# Mutating a minibinder against a bacterial DUF4143 domain-containing protein

The surface this binder covered on its target, a bacterial DUF4143 domain-containing protein, consisted of an exposed strand edge, an adjoining hydrophobic patch and the end of a helix.

Target sequence: MMTCLAYCQERAKEFSCARQLVITLSDEEHCELDVFMLIDNQLALCIECKSGEYRQDIDRYVSLRKRLGLTGKKLVMCVAGLSDEHARGLTAMYDLTFVSEQGLLPHLRTLF

Starting minibinder, 93 residues: QRQTLILDVIYGGRVARETIEIDEGERPEALARIPNPRSTADIQRFNVIALLRNERTGRQHAHVREIDLPRDDAAPPSLIARLPASGEVWRVN

Computed backbone of the complex, before any changes:
Amino acid sequence: MMTCLAYCQERAKEFSCARQLVITLSDEEHCELDVFMLIDNQLALCIECKSGEYRQDIDRYVSLRKRLGLTGKKLVMCVAGLSDEHARGLTAMYDLTFVSEQGLLPHLRTLF
Amino acid sequence: QRQTLILDVIYGGRVARETIEIDEGERPEALARIPNPRSTADIQRFNVIALLRNERTGRQHAHVREIDLPRDDAAPPSLIARLPASGEVWRVN
Repeated sequence: MMTCLAYCQERAKEFSCARQLVITLSDEEHCELDVFMLIDNQLALCIECKSGEYRQDIDRYVSLRKRLGLTGKKLVMCVAGLSDEHARGLTAMYDLTFVSEQGLLPHLRTLF
Repeated sequence: QRQTLILDVIYGGRVARETIEIDEGERPEALARIPNPRSTADIQRFNVIALLRNERTGRQHAHVREIDLPRDDAAPPSLIARLPASGEVWRVN
């Protein structure tokens, strides 16, 4: 994660990052996001890191992405141990971006 | 003791930033301008993210709202975030 944050910070004129960001969606609805980045006062990027079971959470993150008004490329599920082929399949199936740890930086490069 | 809050309002790929000075115990209020995206739809829906950071403590949180605007948008709307109330009060001018 630090390499990816450093990459974005180096490329940005303006960079801010929130780790473990609490998001209030309504009076009764809250969630937590591992990484929220704001780049050049234009690009909002969300990253959620999973080291275990993630499939039960997919629909929740699809909903979160829509609530945040983000395109599928801007909410990223980074799943430890996920093959690049499986990540591409999930990305094609859901309106989210799935990457392995090795695929995260290549994905970020496509956003600049 | 006085506190400095940074509010970033994020919508439609744009960001408006406000700096808010408050005394301890005050409820902060800030005005963020939402630019008119110019649409032919009768109602324009915006997803707005209000990211607040307390510079003294480093604490951050975000509030998310959906805002519907009529198509007649000659003047840009203004968004008011009221903090630290349990729910945000959003006003669109």

Binder strand 5 paired with the target's edge, with backbone hydrogen bonds from A62 and V64 to target V22 and T24. On binder strand 4, N47, I49 and L51 covered target R67, L68, L21 and F36, while binder D8, I10 and V15 gathered around target L38.

All structures and effects on binding here came from a prediction model, so treat them as plausible estimates rather than measurements. Each trial was made on the best design so far, the incumbent.

## Trial 1: N47T

Binder N47 rested against R67 in the target's helix. With threonine there, predicted affinity was far lower, and no reliable pose emerged. Threonine branches close to the backbone and lacks the amide, and either difference may have mattered.

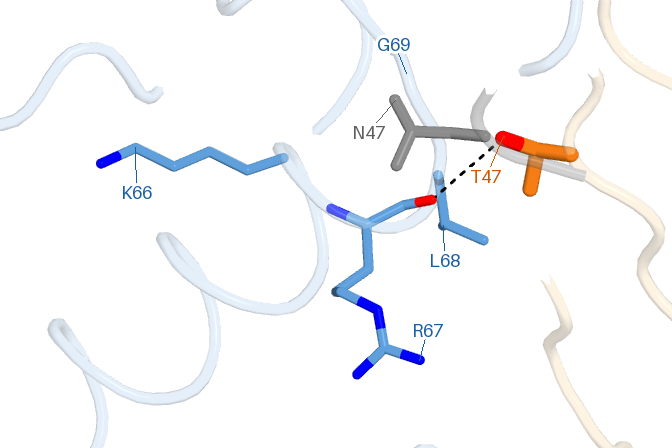
N47T near target K66, R67, L68 and G69, with the old side chain gray, the new one orange and target residues blue. The close-ups each come from a single predicted structure, whose polar contacts are dashed; the discussion ignores those that don't recur across predictions.

## Trial 2: N47D

The same asparagine beside target R67 became aspartate. This variant scored far below the incumbent and could not be placed confidently. Aspartate keeps the shape and might seem suited to an arginine neighbor, but it cannot donate a hydrogen bond, which suggests that the neutral amide mattered.

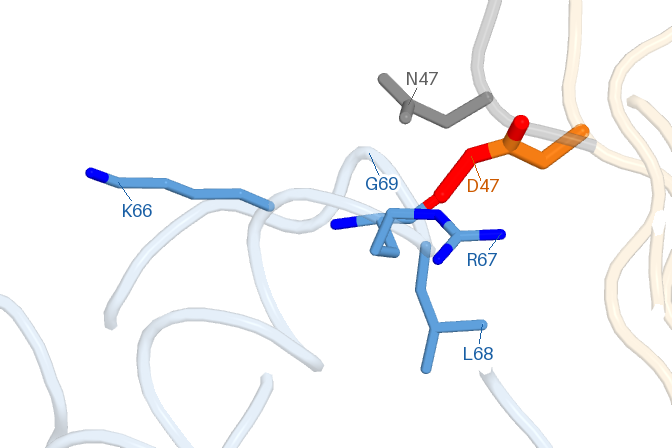
N47D beside target K66, R67, L68 and G69.

## Trial 3: N47W and L51E

Binder N47, next to target R67, was mutated together with L51, which lay on target L21 and F36. The predicted effect was strongly negative, leaving no trustworthy pose. Tryptophan may have crowded the helix, and burying glutamate is costly, but their effects were not separated.

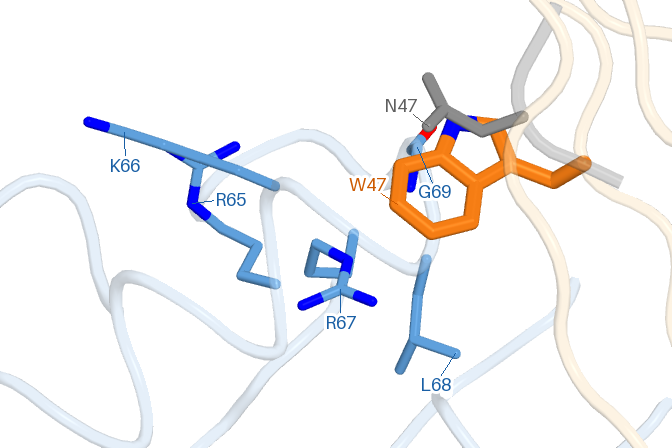
N47W laid onto the earlier design's pose, with target residues R65 through G69.

## Trial 4: I49L

Binder I49, in contact with target L68, was exchanged for its isomer leucine. The modelled interface deteriorated, and the docking became uncertain. Since both residues are hydrophobic, the cause may have been shape, or isoleucine's greater preference for strands.

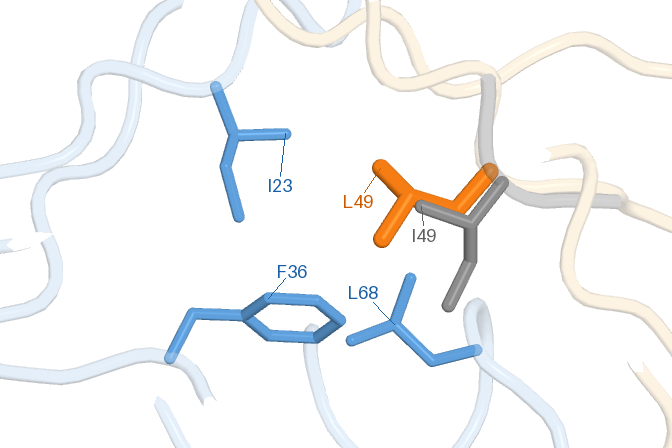
I49L with target I23, F36 and L68.

## Trial 5: I49K and L51M

Both mutations fell on binder strand 4, where I49 met target L68 and L51 met target L21 and F36. Predicted affinity was much lower, with no convincing complex. Lysine's charge on a hydrophobic patch was the likelier cause, although methionine was not tested alone.

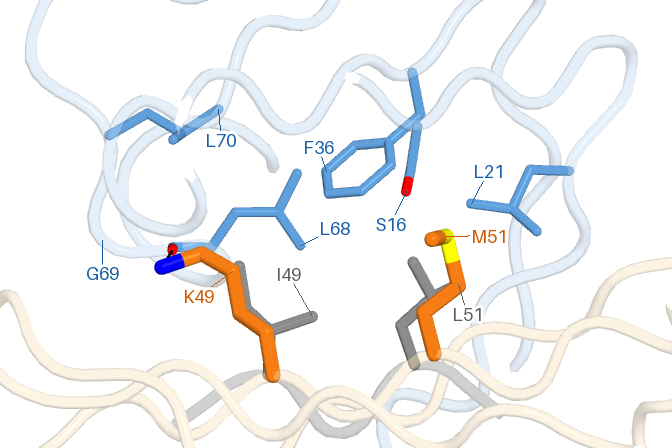
I49K and L51M among target residues including L21, F36, L68 and L70.

## Trial 6: A62V

Binder A62 nestled against target L21 and I23 while its backbone paired with V22 and T24. Valine scored far below alanine and gave no dependable pose. Strand pairing fixes the distance between backbones, so there was probably little room for a branched side chain.

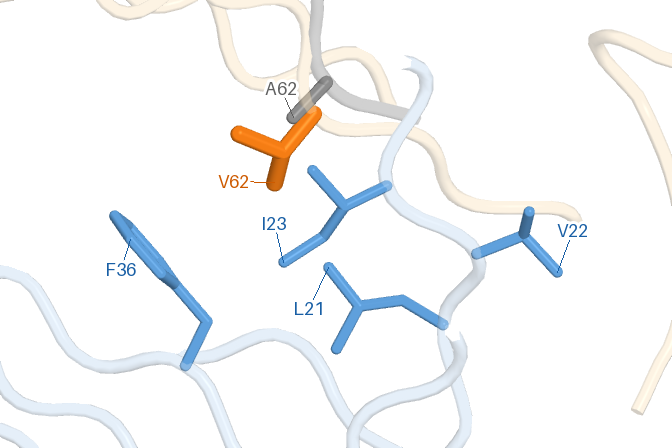
A62V with target L21, V22, I23 and F36.

## Trial 7: H61R

On binder strand 5, H61 only grazed target L21 and V22. Arginine left predicted affinity essentially unchanged, so the starting design remained the incumbent. The new side chain brushed the same residues, and apparently neither contributed much in this pose.

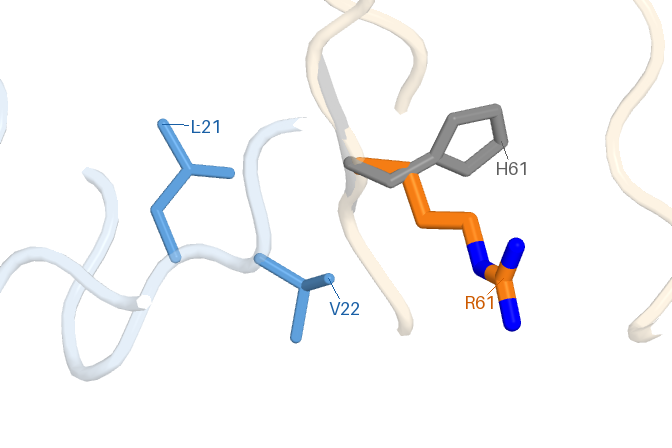
H61R next to target L21 and V22.

## Trial 8: P37V

Binder P37 sat in a loop with no lasting target contact. The predicted effect of valine was positive, and this variant became the incumbent. V37 made no steady contact either, but binder V64, W90 and V92 gained packing against target I23, H30 and C31, respectively. Removing proline's backbone constraint may have helped indirectly, by letting the binder settle differently.

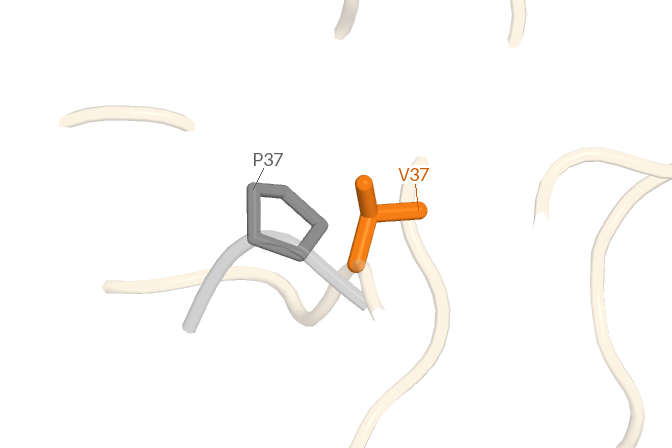
P37V with the old binder laid onto the new pose and no target residue close enough to draw.

## Trial 9: N93Q

In the new incumbent, the binder's terminal N93 formed a backbone hydrogen bond with target H30. Glutamine scored about level and was not kept. It retained that bond and added one through its backbone to target R60. Such contacts probably depended little on the side chain.

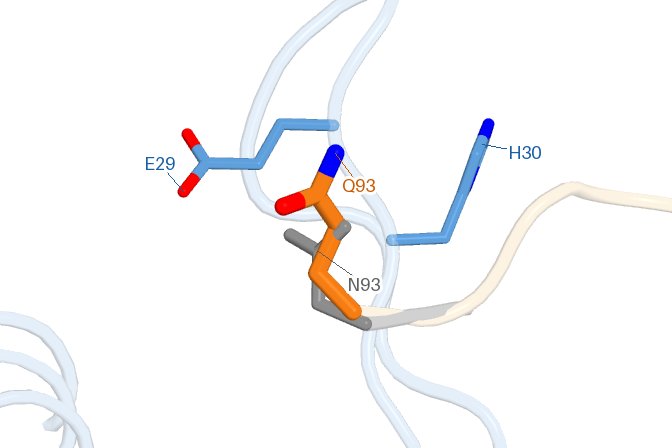
N93Q near target E29 and H30.

## Trial 10: H61R

This mutation returned on the P37V background, where binder H61 lay against target V22 and T24 and hydrogen-bonded to T24. Predicted affinity was lower. Arginine kept only the V22 contact, and the packing gained in trial 8 disappeared. A previously neutral swap had become costly, presumably because histidine now had interactions to lose.

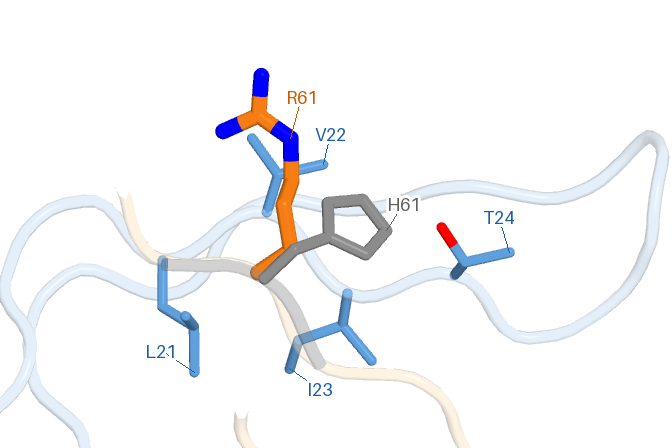
H61R along target L21, V22, I23 and T24.

## Trial 11: Q1D and N36D

Neither Q1 nor N36, both binder loop residues, touched the target consistently. With aspartate at both, the modelled interface deteriorated. The pose shifted: binder R17 reached target L38, binder N47 met target L68, and binder Q60 bonded to the backbone of target R19. Meanwhile, binder D8 and I10 left the target's F36/L38 patch. Neither aspartate made steady contact, so the cause remained unclear.

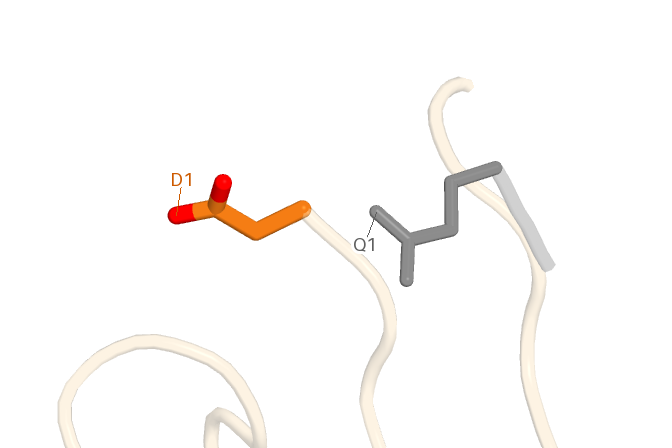
Q1D with the old binder laid onto the new pose and no target residue within drawing range.

## Trial 12: H63E and I67A

On binder strand 5, H63 leaned on target T24, while I67 had no stable target partner. The pair scored far below the incumbent, and its placement was unreliable. Glutamate may have suited the strand edge poorly, or alanine may have weakened the binder's own packing.

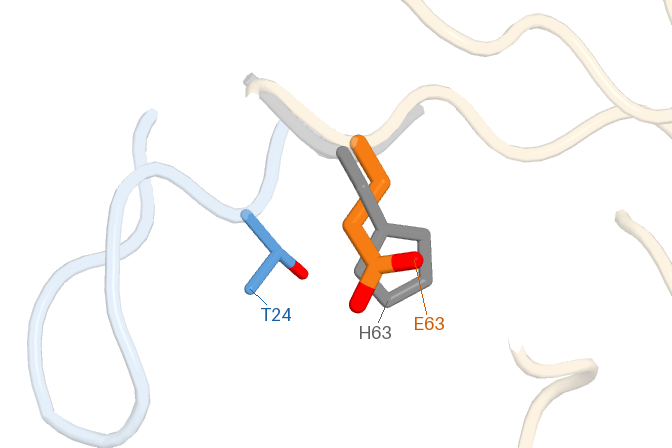
H63E beside target T24.

## Trial 13: R33V and N36D

Binder R33, on strand 3, and N36, in the following loop, both lacked persistent target contacts. Predicted affinity was far higher, and both mutations joined P37V in the incumbent.

The pose shifted, bringing binder D36 against target G69, binder A32 against target N41, and binder I34 against target Q42 and A44. Binder V33 only skimmed target N41, while D8 and I10 again left the hydrophobic patch. Valine may have stabilized strand 3 in a useful position. N36D had also appeared in the unfavorable trial 11, but without either mutation tested alone, the credit belonged to the pair.

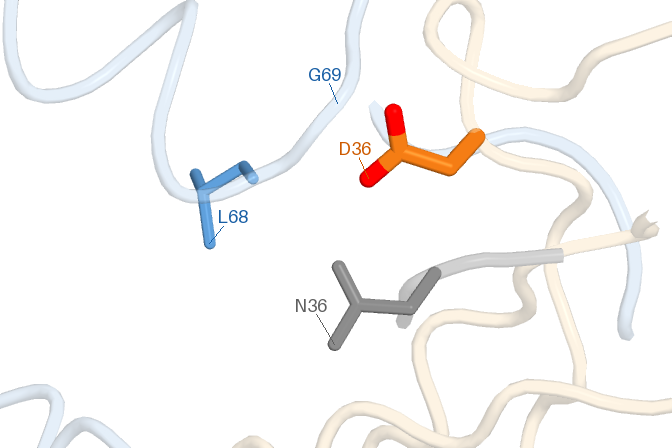
N36D near target L68 and G69, with the old binder laid onto the new pose.

## Trial 14: I49M

In the shifted pose, binder I49 sat on target F36 and L38. Methionine had a large negative predicted effect and yielded no credible pose. As with leucine earlier, being hydrophobic was not enough, which pointed to a need for isoleucine's compact, beta-branched shape.

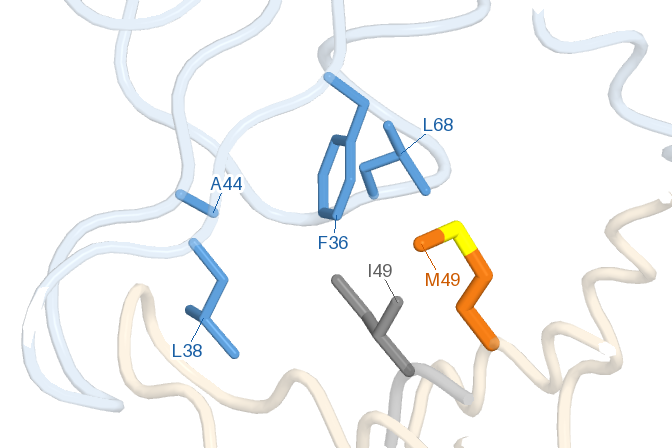
I49M with target F36, L38, A44 and L68.

## Trial 15: L31F and D36L

The backbone of binder L31 hydrogen-bonded to target N41, and binder D36 lay against target G69. The variant scored below the incumbent. F31 kept the bond, but L36 hardly reached G69. Binder V37 lost its backbone bond and packing with G69, and binder I34 lost target Q42, although binder N47 gained a bond to the backbone of target R67. These losses hinted at a loop disturbed by D36L, without clearing L31F.

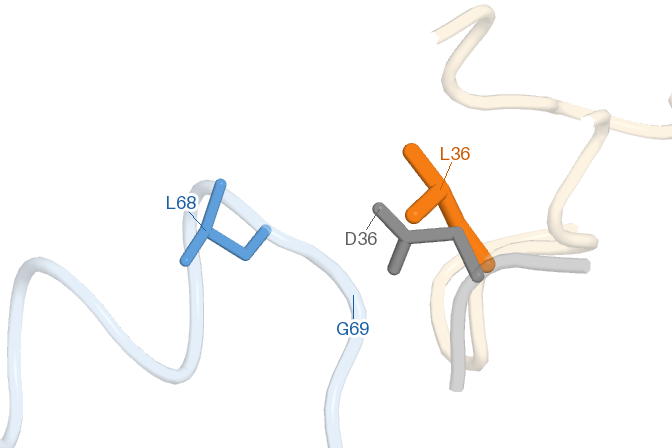
D36L beside target L68 and G69.

## Trial 16: I34L

On binder strand 3, I34 contacted target Q42 and A44. Predicted affinity was about the same with leucine, and the incumbent stayed. L34 held Q42 but not A44, suggesting that this site was less particular about shape than position 49.

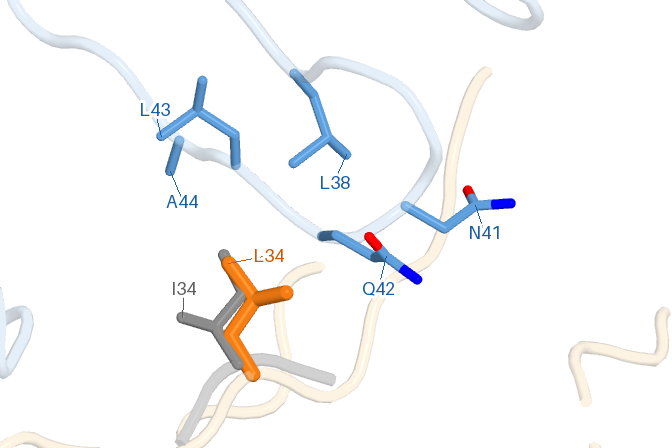
I34L with target L38, N41, Q42, L43 and A44.

## The best design and what this target wants

The best design came from trial 13. It carried R33V, N36D and P37V, and its predicted affinity was far higher than that of the start.

Final sequence: QRQTLILDVIYGGRVARETIEIDEGERPEALAVIPDVRSTADIQRFNVIALLRNERTGRQHAHVREIDLPRDDAAPPSLIARLPASGEVWRVN

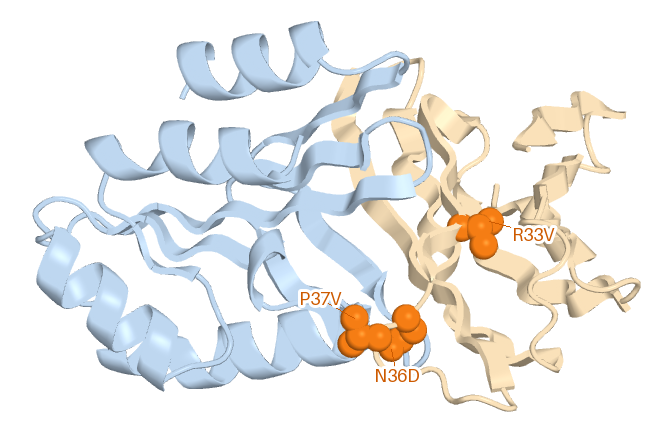
The whole final complex, with the target pale blue, the binder pale orange and side chains that differ from the start as orange spheres.

In this confidently modelled interface, binder A62 and V64 paired with the backbone of target V22, T24 and S26. The predictions favored a small alanine at binder position 62 and, once it bonded to target T24, histidine over arginine at 61. Binder H63 also rested on T24, and binder R65 formed a salt bridge with target E28.

Over the hydrophobic patch, they favored isoleucine at binder position 49 against target F36 and L38, alongside binder L51 on target L21. At 47 they preferred asparagine, which ended up hydrogen-bonded to the backbone of target L68. They also favored V33, D36 and V37 in the binder, a combination that laid strand 3 against target N41, Q42 and A44 and the loop against G69 through T71. All of those mutations arose at positions that initially had no steady target contact.

The predictions argued against extra bulk at binder position 62 and against even conservative replacements at 47 or 49. Charges at 49, 51 or 63 also looked unfavorable, though each was tested only alongside another mutation.